The target is a DUF2188 domain-containing protein from unclassified Sphingomonas, possibly one domain of a longer protein: MGQALYYVVSDDGRWKVRHSGADYPYLTRPMALSAAIDAAHSSGSRGHEAEVLVQDEGGAWHTEWAYGRDPYPPED

The starting binder is a nanobody (VHH): QVQLVESGGGLVQPGGRLRLSCAASGFIGNVYIVQWYRQSPGTERELVAAINIRNGRADYGDSVKGRFTISRDNAKTTVYLEMNSLKPEDTATYYCSALKALRQYWGRGTQVTVSS

Backbone model:
Amino acid sequence: MGQALYYVVSDDGRWKVRHSGADYPYLTRPMALSAAIDAAHSSGSRGHEAEVLVQDEGGAWHTEWAYGRDPYPPED
Amino acid sequence: QVQLVESGGGLVQPGGRLRLSCAASGFIGNVYIVQWYRQSPGTERELVAAINIRNGRADYGDSVKGRFTISRDNAKTTVYLEMNSLKPEDTATYYCSALKALRQYWGRGTQVTVSS
């Protein structure tokens, strides 16, 4: 099974989940993150290596949630 | 498959209020986020409110913040949009949308008209 990567991105204060070249808009970062984790959990349940990626303050991407590593639903 | 039915629209005077309902029929599944959109003729669809139905977290667009409240029932089968201090600019067809794994399911819409 392949990878399923979900990026939480901000474009001019507008939050999106980017996956497979498509963007899905959300009103806030927490909502976009929640949607990305839901989608990654679905993909992971079907056997994909599924991750949610976010940028740190320096612009580098890091994994915020990964299927098999982190609980679902996420704490908080 | 999730099917959504909106209700509660109508004609109301400026300053009035309405409560919209979005009821799921068919399989509920693990629907995660419910959103309300609105659209007036000749405009783009506007996302006005969203709720995470698992934990109740709600977000609002700037145009409705402080006036609209999104909520869910205990059974998580119905989502409400309480609309207060309605203005003529709020006139639109209101659609609810359910989201699972980035897929959207849509209702048919309910008309809200705010007019003297």
């Amino acid at each position: 099974m392949g990878q399923a990567l979900y990026y939480v991105v901000s474009d001019d204060g507008r939050w999106k989940v980017r996956h497979s070249g498509a963007d899905y808009p959300y009103l806030t970062r927490p909502m976009a993150l929640s949607a990305a984790i839901d989608a990654a959990h679905s993909s992971g349940s079907r056997g994909h290596e599924a991750e949610v990626l976010v940028q740190d303050e320096g612009g580098a991407w890091h994994t915020e949630w990964a299927y098999g590593r982190d609980p679902y639903p996420p704490e908080d | 498959q999730v099917q959504l039915v909106e209700s509660g629209g109508g004609l109301v005077q400026p300053g009035g209020r309405l409560r919209l309902s979005c009821a799921a029929s068919g399989f509920i599944g693990n629907v995660y986020i419910v959103q309300w959109y609105r659209q007036s003729p000749g405009t783009e669809r506007e996302l006005v409110a969203a709720i995470n139905i698992r934990n109740g977290r709600a977000d609002y667009g700037d145009s409705v913040k402080g006036r609209f409240t999104i909520s869910r029932d205990n059974a998580k089968t119905t989502v409400y949009l309480e609309m207060n201090s309605l203005k003529p600019e709020d006139t639109a067809t209101y659609y609810c949308s359910a989201l699972k794994a980035l897929r959207q399911y849509w209702g048919r819409g309910t008309q809200v008209t705010v007019s003297s």

Every statement about structure or binding here comes from computational prediction; nothing was measured. Residues are numbered sequentially along each chain, not by an antibody scheme.

The site combines a helix face (target Met31, Ala35, Asp38, Ala39), a strand surface (target Tyr6, Val17, Tyr24, Tyr26) and a loop (target Leu27, Thr28). It is mostly greasy and aromatic, with an acid at Asp38. In the starting model, the binder's CDR1 put Ile33 against target Met31 and Ala35, and Tyr32 against target Asp38. Asp59 in CDR2 hydrogen-bonded to target Thr28. In CDR3, Lys100 formed a salt bridge with target Asp38, while Leu102 sat among target Tyr6, Val17, Tyr24, Ala35 and Ala39. Each variant below is compared with the working design, meaning the best one so far.

## Variant 1: Ile33 to Thr, Asn52 to His, Asp59 to Lys

Swapping in Thr33, His52 and Lys59 together left the binder a much weaker binder of the target, by prediction. The working design stayed as it was. Before the change, Ile33 lay against target Met31 and Ala35, Asn52 made light contact with target Met31 and Ser34, and Asp59 hydrogen-bonded to target Thr28. The variant could not be placed reliably, so its new contacts can't be read. Reversing the charge at 59 may have contributed, but the three substitutions can't be separated.

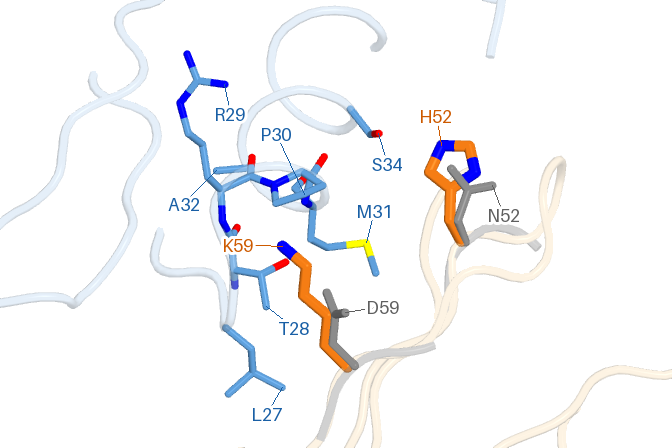
Asp59 to Lys and Asn52 to His, laid onto the earlier design's pose, with the old side chains gray, the new ones orange and target residues including Leu27, Thr28, Met31 and Ser34 blue. The close-ups each come from a single predicted structure, whose polar contacts are dashed; the text goes by what most predictions agree on, which may be fewer bonds.

## Variant 2: Gln35 to Leu, Asp59 to Val, Lys100 to Tyr

With Leu35, Val59 and Tyr100 in place, the binder was predicted to bind the target far worse. None of the three was kept. Gln35 in CDR1 had only grazed target Pro25 and Tyr26, but the other two positions held polar contacts: Asp59 with target Thr28, and Lys100 with target Asp38. Val can't hydrogen-bond through its side chain and Tyr carries no positive charge, so losing those contacts is a plausible cause. The model gave no dependable placement, and the shares can't be divided.

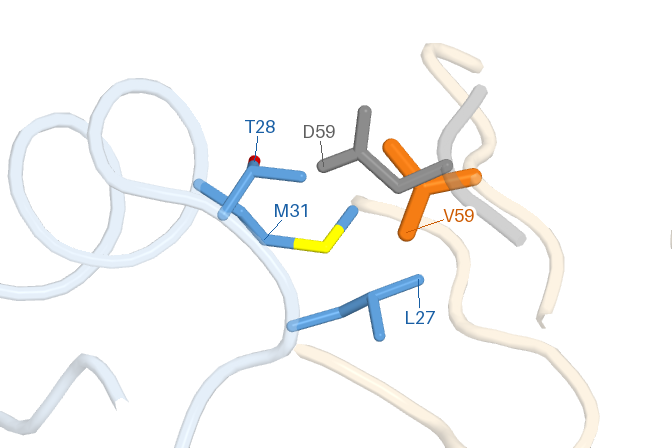
Asp59 to Val, shown with target residues Leu27, Thr28 and Met31.

## Variant 3: Ile33 to Tyr, Gln35 to Met, Asp59 to Tyr

Our model estimated that Tyr33, Met35 and Tyr59 together strongly diminished binding, so the working design was unchanged. The binder shifted on the target. Tyr33 kept target Met31 but lost Ala35, Met35 moved onto target Met31, and Tyr59 touched only target Thr28, without the hydrogen bond Asp59 had made. Ala50 and Leu102 picked up target Met31 and His19, respectively. Those extra contacts evidently didn't compensate in the prediction. One possible reason is that the larger side chains didn't fit the original arrangement, though the trial can't say which mattered most.

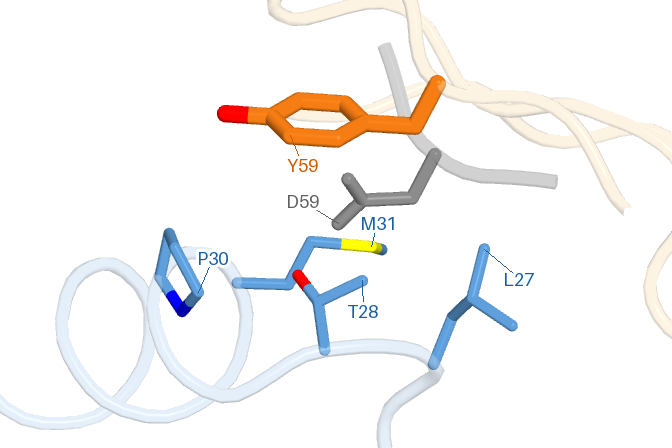
Asp59 to Tyr, shown with target residues Leu27, Thr28, Pro30 and Met31.

## Variant 4: Asn52 to Ala, Arg54 to Tyr, Arg57 to Leu

Swapping in Ala52, Tyr54 and Leu57, all in CDR2, left the binder a weaker binder of the target, according to the prediction. The working design carried on without them. Ala52 rested on target Met31, Tyr54 traded a light touch on target Tyr72 for one on target Ser34, and Leu57 kept only a slight contact with target Met31. The clearest loss was at an unedited residue: Asp59 gave up its hydrogen bond to target Thr28 and its contact with target Met31. That may explain the result, but no single substitution can be blamed.

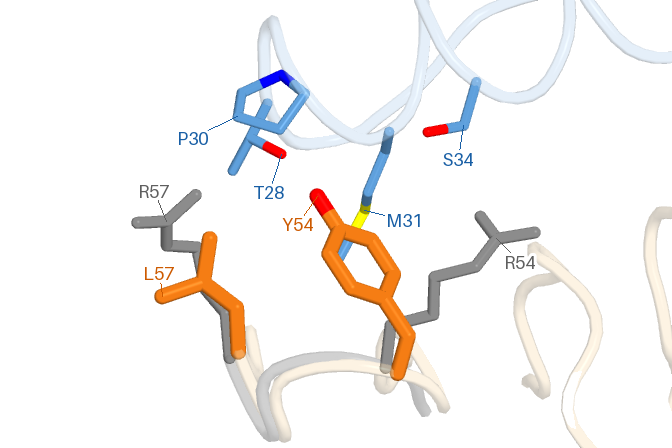
Arg54 to Tyr and Arg57 to Leu, with the old binder laid onto the new pose, near target residues Thr28, Pro30, Met31 and Ser34.

## Variant 5: Gln35 to Phe, Arg54 to Trp, Arg57 to Asn

With Phe35, Trp54 and Asn57, the binder was predicted to bind the target much worse. The substitutions were dropped. On paper the contacts looked richer: Phe35 lay on target Tyr26, and Trp54 covered target Tyr72, Pro73 and Pro74, where Arg54 had only brushed Tyr72. Asn57 lost the light contact Arg57 had made with target Pro30. The listed contacts don't explain so large a drop, which is a useful warning that more aromatic contact needn't mean a better predicted binder.

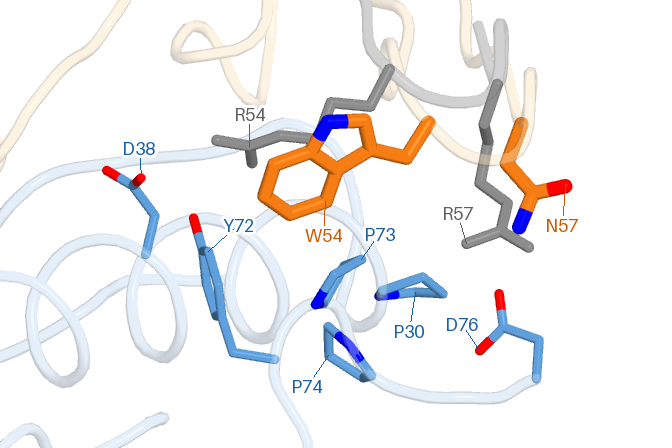
Arg54 to Trp and Arg57 to Asn, shown with target residues Pro30, Asp38, Tyr72, Pro73, Pro74 and Asp76.

## Variant 6: Val31 to Lys

Our model estimated that Val31 to Lys boosted binding, and Lys31 became part of the working design. Val31, in CDR1, had no steady contact with the target. Lys31 reached target Asp38 and Tyr72 and hydrogen-bonded to target His41. Elsewhere, Arg54 formed a salt bridge with target Asp38, and Leu102 exchanged target Ala35 for His19. The likely reason is charge: a positive side chain suits the neighborhood of an acidic Asp38.

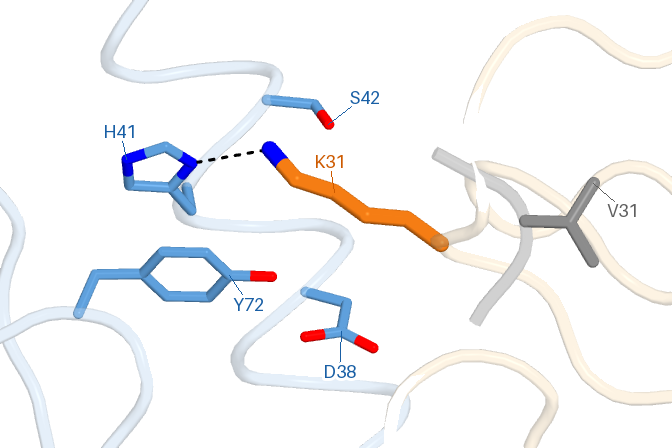
Val31 to Lys, shown with target residues Asp38, His41, Ser42 and Tyr72.

## Variant 7: Lys31 to Ile

Swapping Ile31 into the new working design left the binder a weaker binder of the target, again by prediction. Lys31 stayed. Ile31 had no steady contact, so the links to target Asp38, Tyr72 and His41 were gone. So were Arg54's salt bridge with target Asp38, Gln35's hydrogen bond to the backbone of target Pro25, and Leu47's contact with target Tyr26. Tyr32 and the backbone of Ala101 moved in on Asp38 instead. This fits the charge inference from the previous variant: a greasy side chain can't offer Asp38 a positive partner.

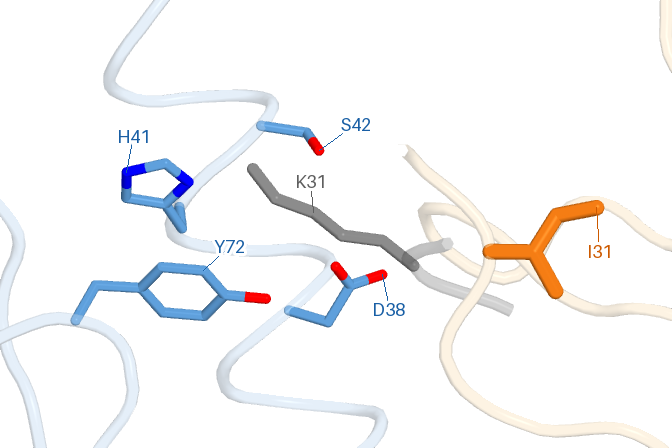
Lys31 to Ile, shown with target residues Asp38, His41, Ser42 and Tyr72.

## Variant 8: Arg57 to Glu, Asp59 to Ser, Leu102 to Ile

With Glu57, Ser59 and Ile102 introduced together, the binder was predicted to bind the target far worse. The working design was retained. Arg57 had lain over target Pro30 and Met31, Asp59 had held target Thr28, and Leu102 had filled a patch formed by target Tyr6, Val17, His19, Tyr24 and Ala39. No reliable placement came back, so the new contacts are unknown. Three contact positions changed at once, and the loss can't be assigned to any one of them.

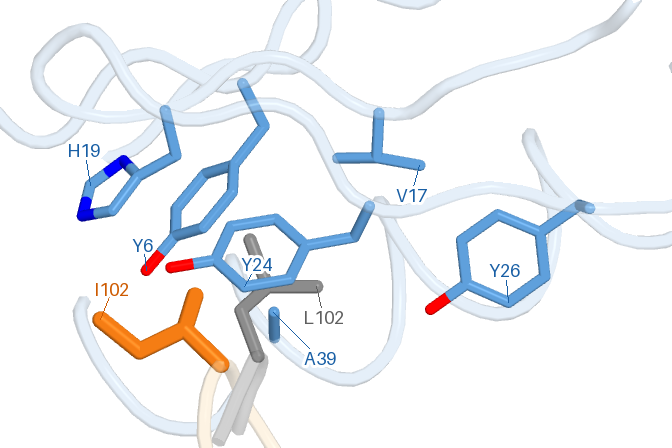
Leu102 to Ile, shown with target residues Tyr6, Val17, His19, Tyr24, Tyr26 and Ala39.

## Variant 9: Ala101 to Asp

Our model estimated that Ala101 to Asp did not appreciably change binding, so it wasn't carried forward. Ala101, in CDR3, had only a slight contact with target Ala39. Asp101 gained a hydrogen bond to target Ser42. Polar partners of this kind are chemically compatible, but the new bond was apparently worth little by itself in this background.

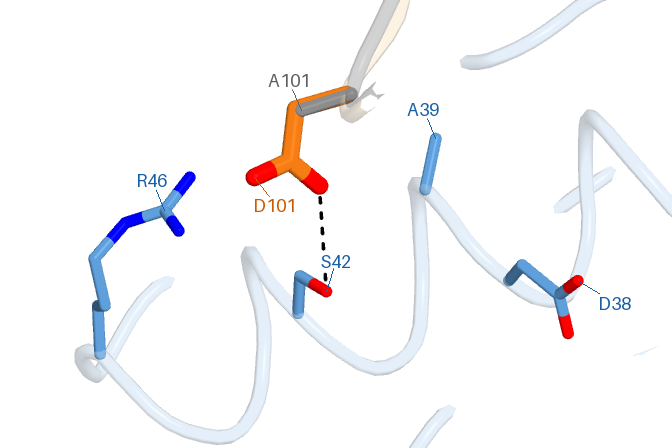
Ala101 to Asp, shown with target residues Asp38, Ala39, Ser42 and Arg46.

## Variant 10: Leu99 to Phe

Swapping in Phe99 left the binder a weaker binder of the target, as modelled, and Leu99 was kept. Leu99, in CDR3, rested on target Tyr26. Phe99 kept that contact and added target Tyr24, so the contacts alone don't account for the loss. Phe's extra bulk may have been hard to accommodate, but that is only an inference.

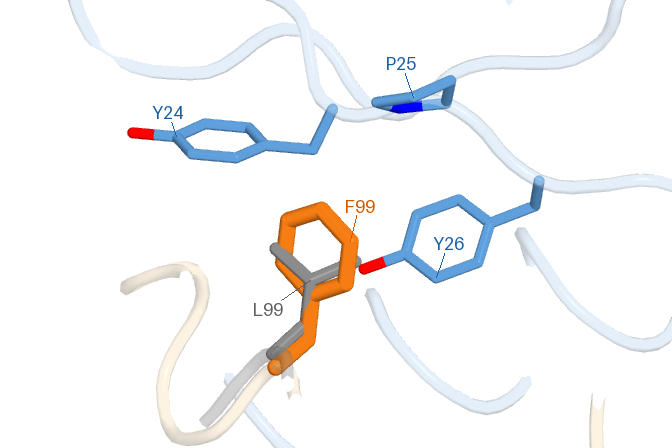
Leu99 to Phe, shown with target residues Tyr24, Pro25 and Tyr26.

## Variant 11: Ile33 to Pro

With Pro33, the binder was predicted to bind the target far worse, and the substitution was rejected. In the working design, Ile33 touched target Tyr26, Met31 and Ala35. With Pro there, the model no longer settled on a dependable placement. Proline restricts the backbone, so it may have disturbed CDR1 itself, beyond simply trimming a contact.

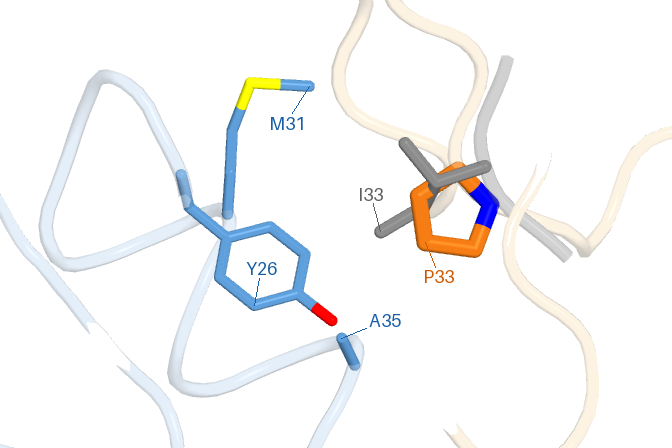
Ile33 to Pro, shown with target residues Tyr26, Met31 and Ala35.

## Variant 12: Ile33 to Met

Our model estimated that Ile33 to Met diminished binding, so Ile33 remained. Met33 kept target Tyr26, Met31 and Ala35, and added Ser34. More contact came with a poorer prediction. A longer, more flexible side chain may simply suit this spot less well than a compact one.

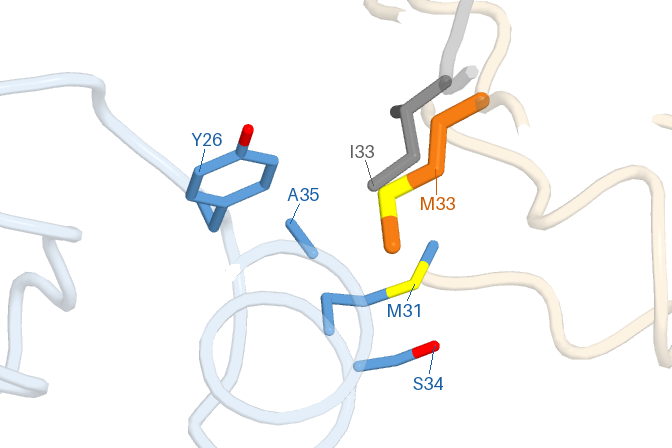
Ile33 to Met, shown with target residues Tyr26, Met31, Ser34 and Ala35.

## Variant 13: Ile33 to Tyr

Swapping in Tyr33 alone left the binder a much weaker binder of the target in the prediction, and the working design didn't change. Yet Tyr33 kept all of Ile33's contacts, added target Ser34, and made hydrogen bonds to target Ser34 and Asp38 and to the backbone of Ser34 and Ala35. Meanwhile, Asn52 and Arg57 lost target Met31. A plausible reading is that the large side chain displaced its CDR2 neighbors, at a cost the new bonds didn't cover.

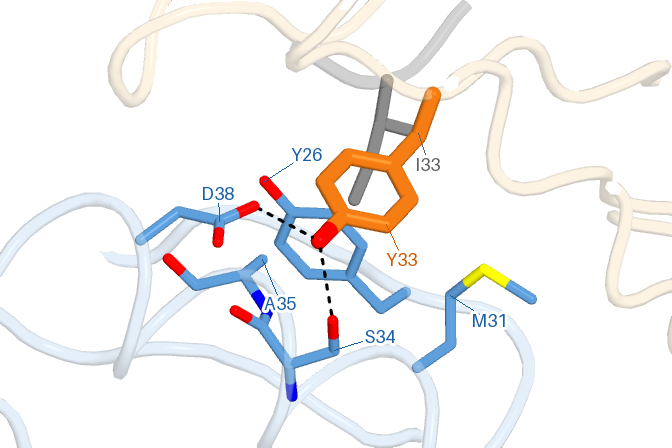
Ile33 to Tyr, shown with target residues Tyr26, Met31, Ser34, Ala35 and Asp38.

## Variant 14: Ile33 to Val

With Val33, the binder was predicted to bind the target better, and Val33 joined the working design. Val33 kept target Tyr26 and Met31 but let go of Ala35. Gln35 gained target Tyr26 and a hydrogen bond to the backbone of target Leu27, while Glu44 formed a salt bridge with target Arg14. On the other side, Asn52 lost target Met31 and Asp59 lost target Leu27. A smaller greasy side chain seems to suit this crowded spot.

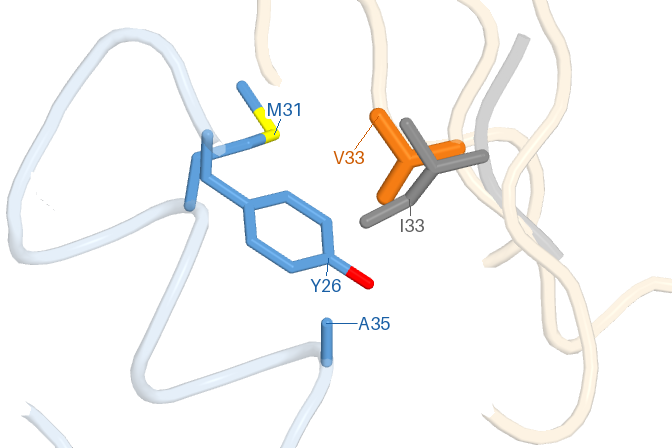
Ile33 to Val, shown with target residues Tyr26, Met31 and Ala35.

## Variant 15: Asp59 to Tyr

Our model estimated that Asp59 to Tyr, tested alone, strongly diminished binding. Asp59 was kept. Tyr59 still touched target Thr28 and Met31 and gained Pro30, but the hydrogen bond to Thr28 was gone, and Arg57 was no longer against target Pro30 and Met31. Losing the small, charged Asp for a bulky aromatic probably cost more than the added contact returned.

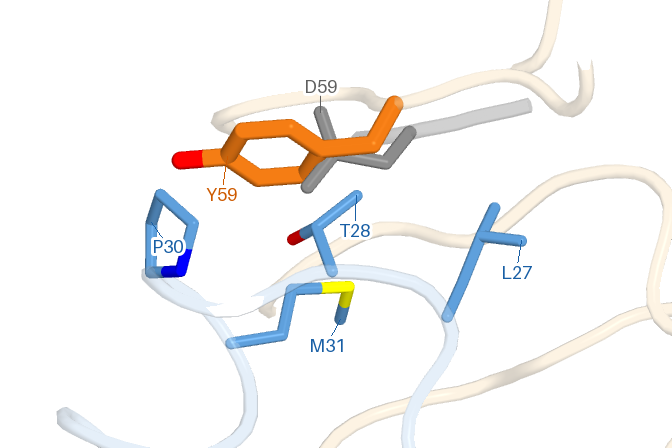
Asp59 to Tyr, shown with target residues Leu27, Thr28, Pro30 and Met31.

## Variant 16: Val34 to Ile, Ala58 to Thr, Ala101 to Asp

Swapping in Ile34, Thr58 and Asp101 together left the binder a stronger binder of the target, by prediction, and all three were carried forward. Neither Ile34 nor Thr58 had a steady target contact, before or after. Asp101 hydrogen-bonded to target Ser42. Asn52 regained target Met31 and Asp59 regained Leu27, while Gln35 and Glu44 lost the contacts they had gained with Val33. Asp101 alone had made little difference in an earlier background, so the credit stays with the set.

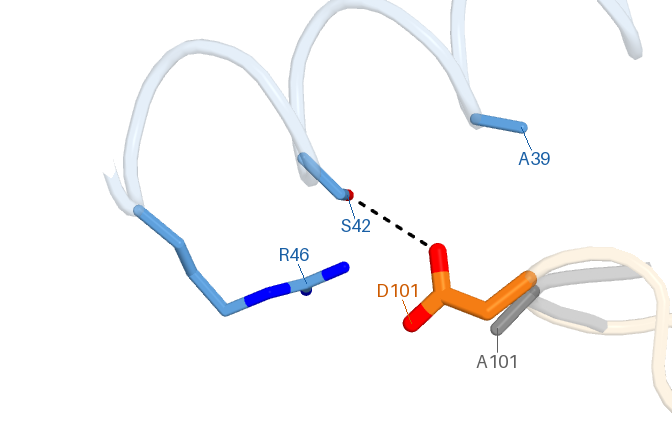
Ala101 to Asp, shown with target residues Ala39, Ser42 and Arg46.

## Variant 17: Leu102 to Thr

With Thr102, the binder was predicted to bind the target better, and Thr102 entered the working design. Leu102 had touched target Tyr6, Val17, His19, Tyr24 and Ala39. Thr102 gave up Val17 and Ala39, but kept the other three and the hydrogen bond from its own backbone to target Tyr24. A smaller, more polar side chain may sit more comfortably beside tyrosines and a histidine.

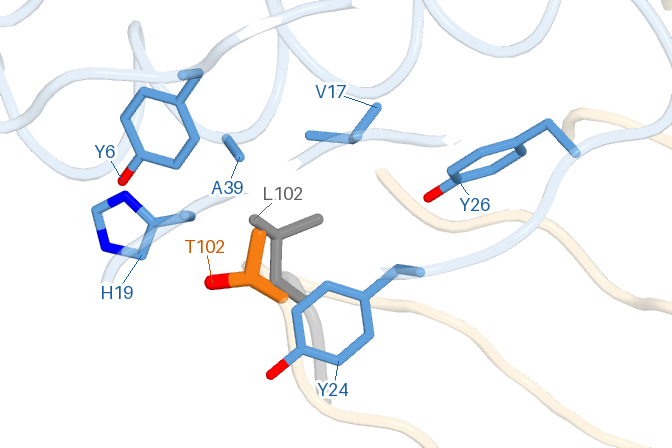
Leu102 to Thr, shown with target residues Tyr6, Val17, His19, Tyr24, Tyr26 and Ala39.

## Variant 18: Ile51 to Tyr

Our model estimated that Ile51 to Tyr left binding about the same, so it wasn't adopted. Both side chains, in CDR2, made only a glancing contact with target Met31. With so little change at the interface, a flat result is unsurprising.

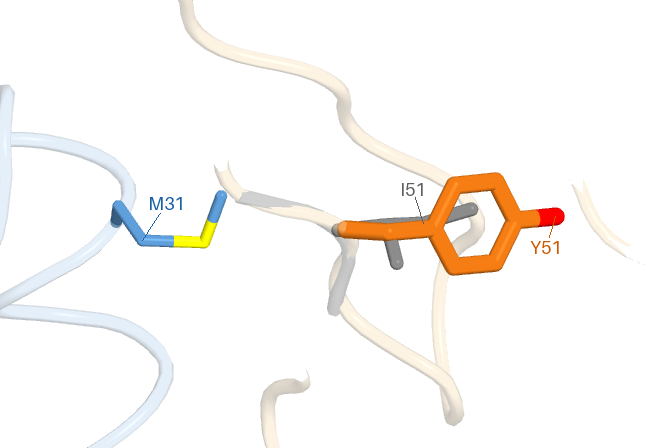
Ile51 to Tyr, shown with target residue Met31.

## The final design

The best design overall was the one reached with Thr102. It carries Lys31, Val33, Ile34, Thr58, Asp101 and Thr102, and was predicted to be a far better binder than the start: QVQLVESGGGLVQPGGRLRLSCAASGFIGNKYVIQWYRQSPGTERELVAAINIRNGRTDYGDSVKGRFTISRDNAKTTVYLEMNSLKPEDTATYYCSALKDTRQYWGRGTQVTVSS

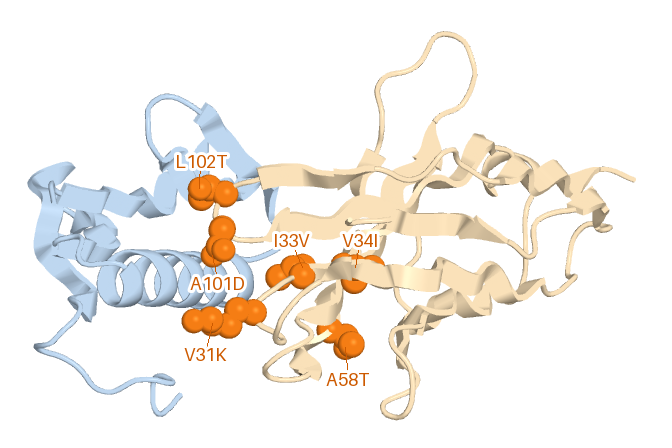
The whole final complex, with the target pale blue, the binder pale orange and the side chains that differ from the start as orange spheres.

## What this target wants from a binder

The predictions favor positive charge near target Asp38. Lys31 has the clearest support, since both greasy residues tried there ranked lower. Arg54 also pairs with Asp38 in the final model, but its replacements were only tested alongside other changes.

Position 33 favors a compact, greasy side chain: Val ranked above Ile, and Ile above Met, Tyr and Pro. Position 59 favors Asp, which bonds to target Thr28. Tyr failed there alone, while Lys, Val and Ser failed only in combinations.

In CDR3, Leu99 was preferred to Phe against target Tyr24 and Tyr26, and Thr102 to Leu beside target Tyr6, His19 and Tyr24. Asp101 offers a bond to target Ser42, but its own benefit is unproven. Arg57, over target Pro30 and Met31, and Gln35, bonded to the backbone of target Pro25, look worth keeping, though neither was tested alone.

What to avoid, on these predictions, is bulk at 33 or 59, proline at 33, and the assumption that more contacts mean better binding. Several variants gained contacts and still ranked lower.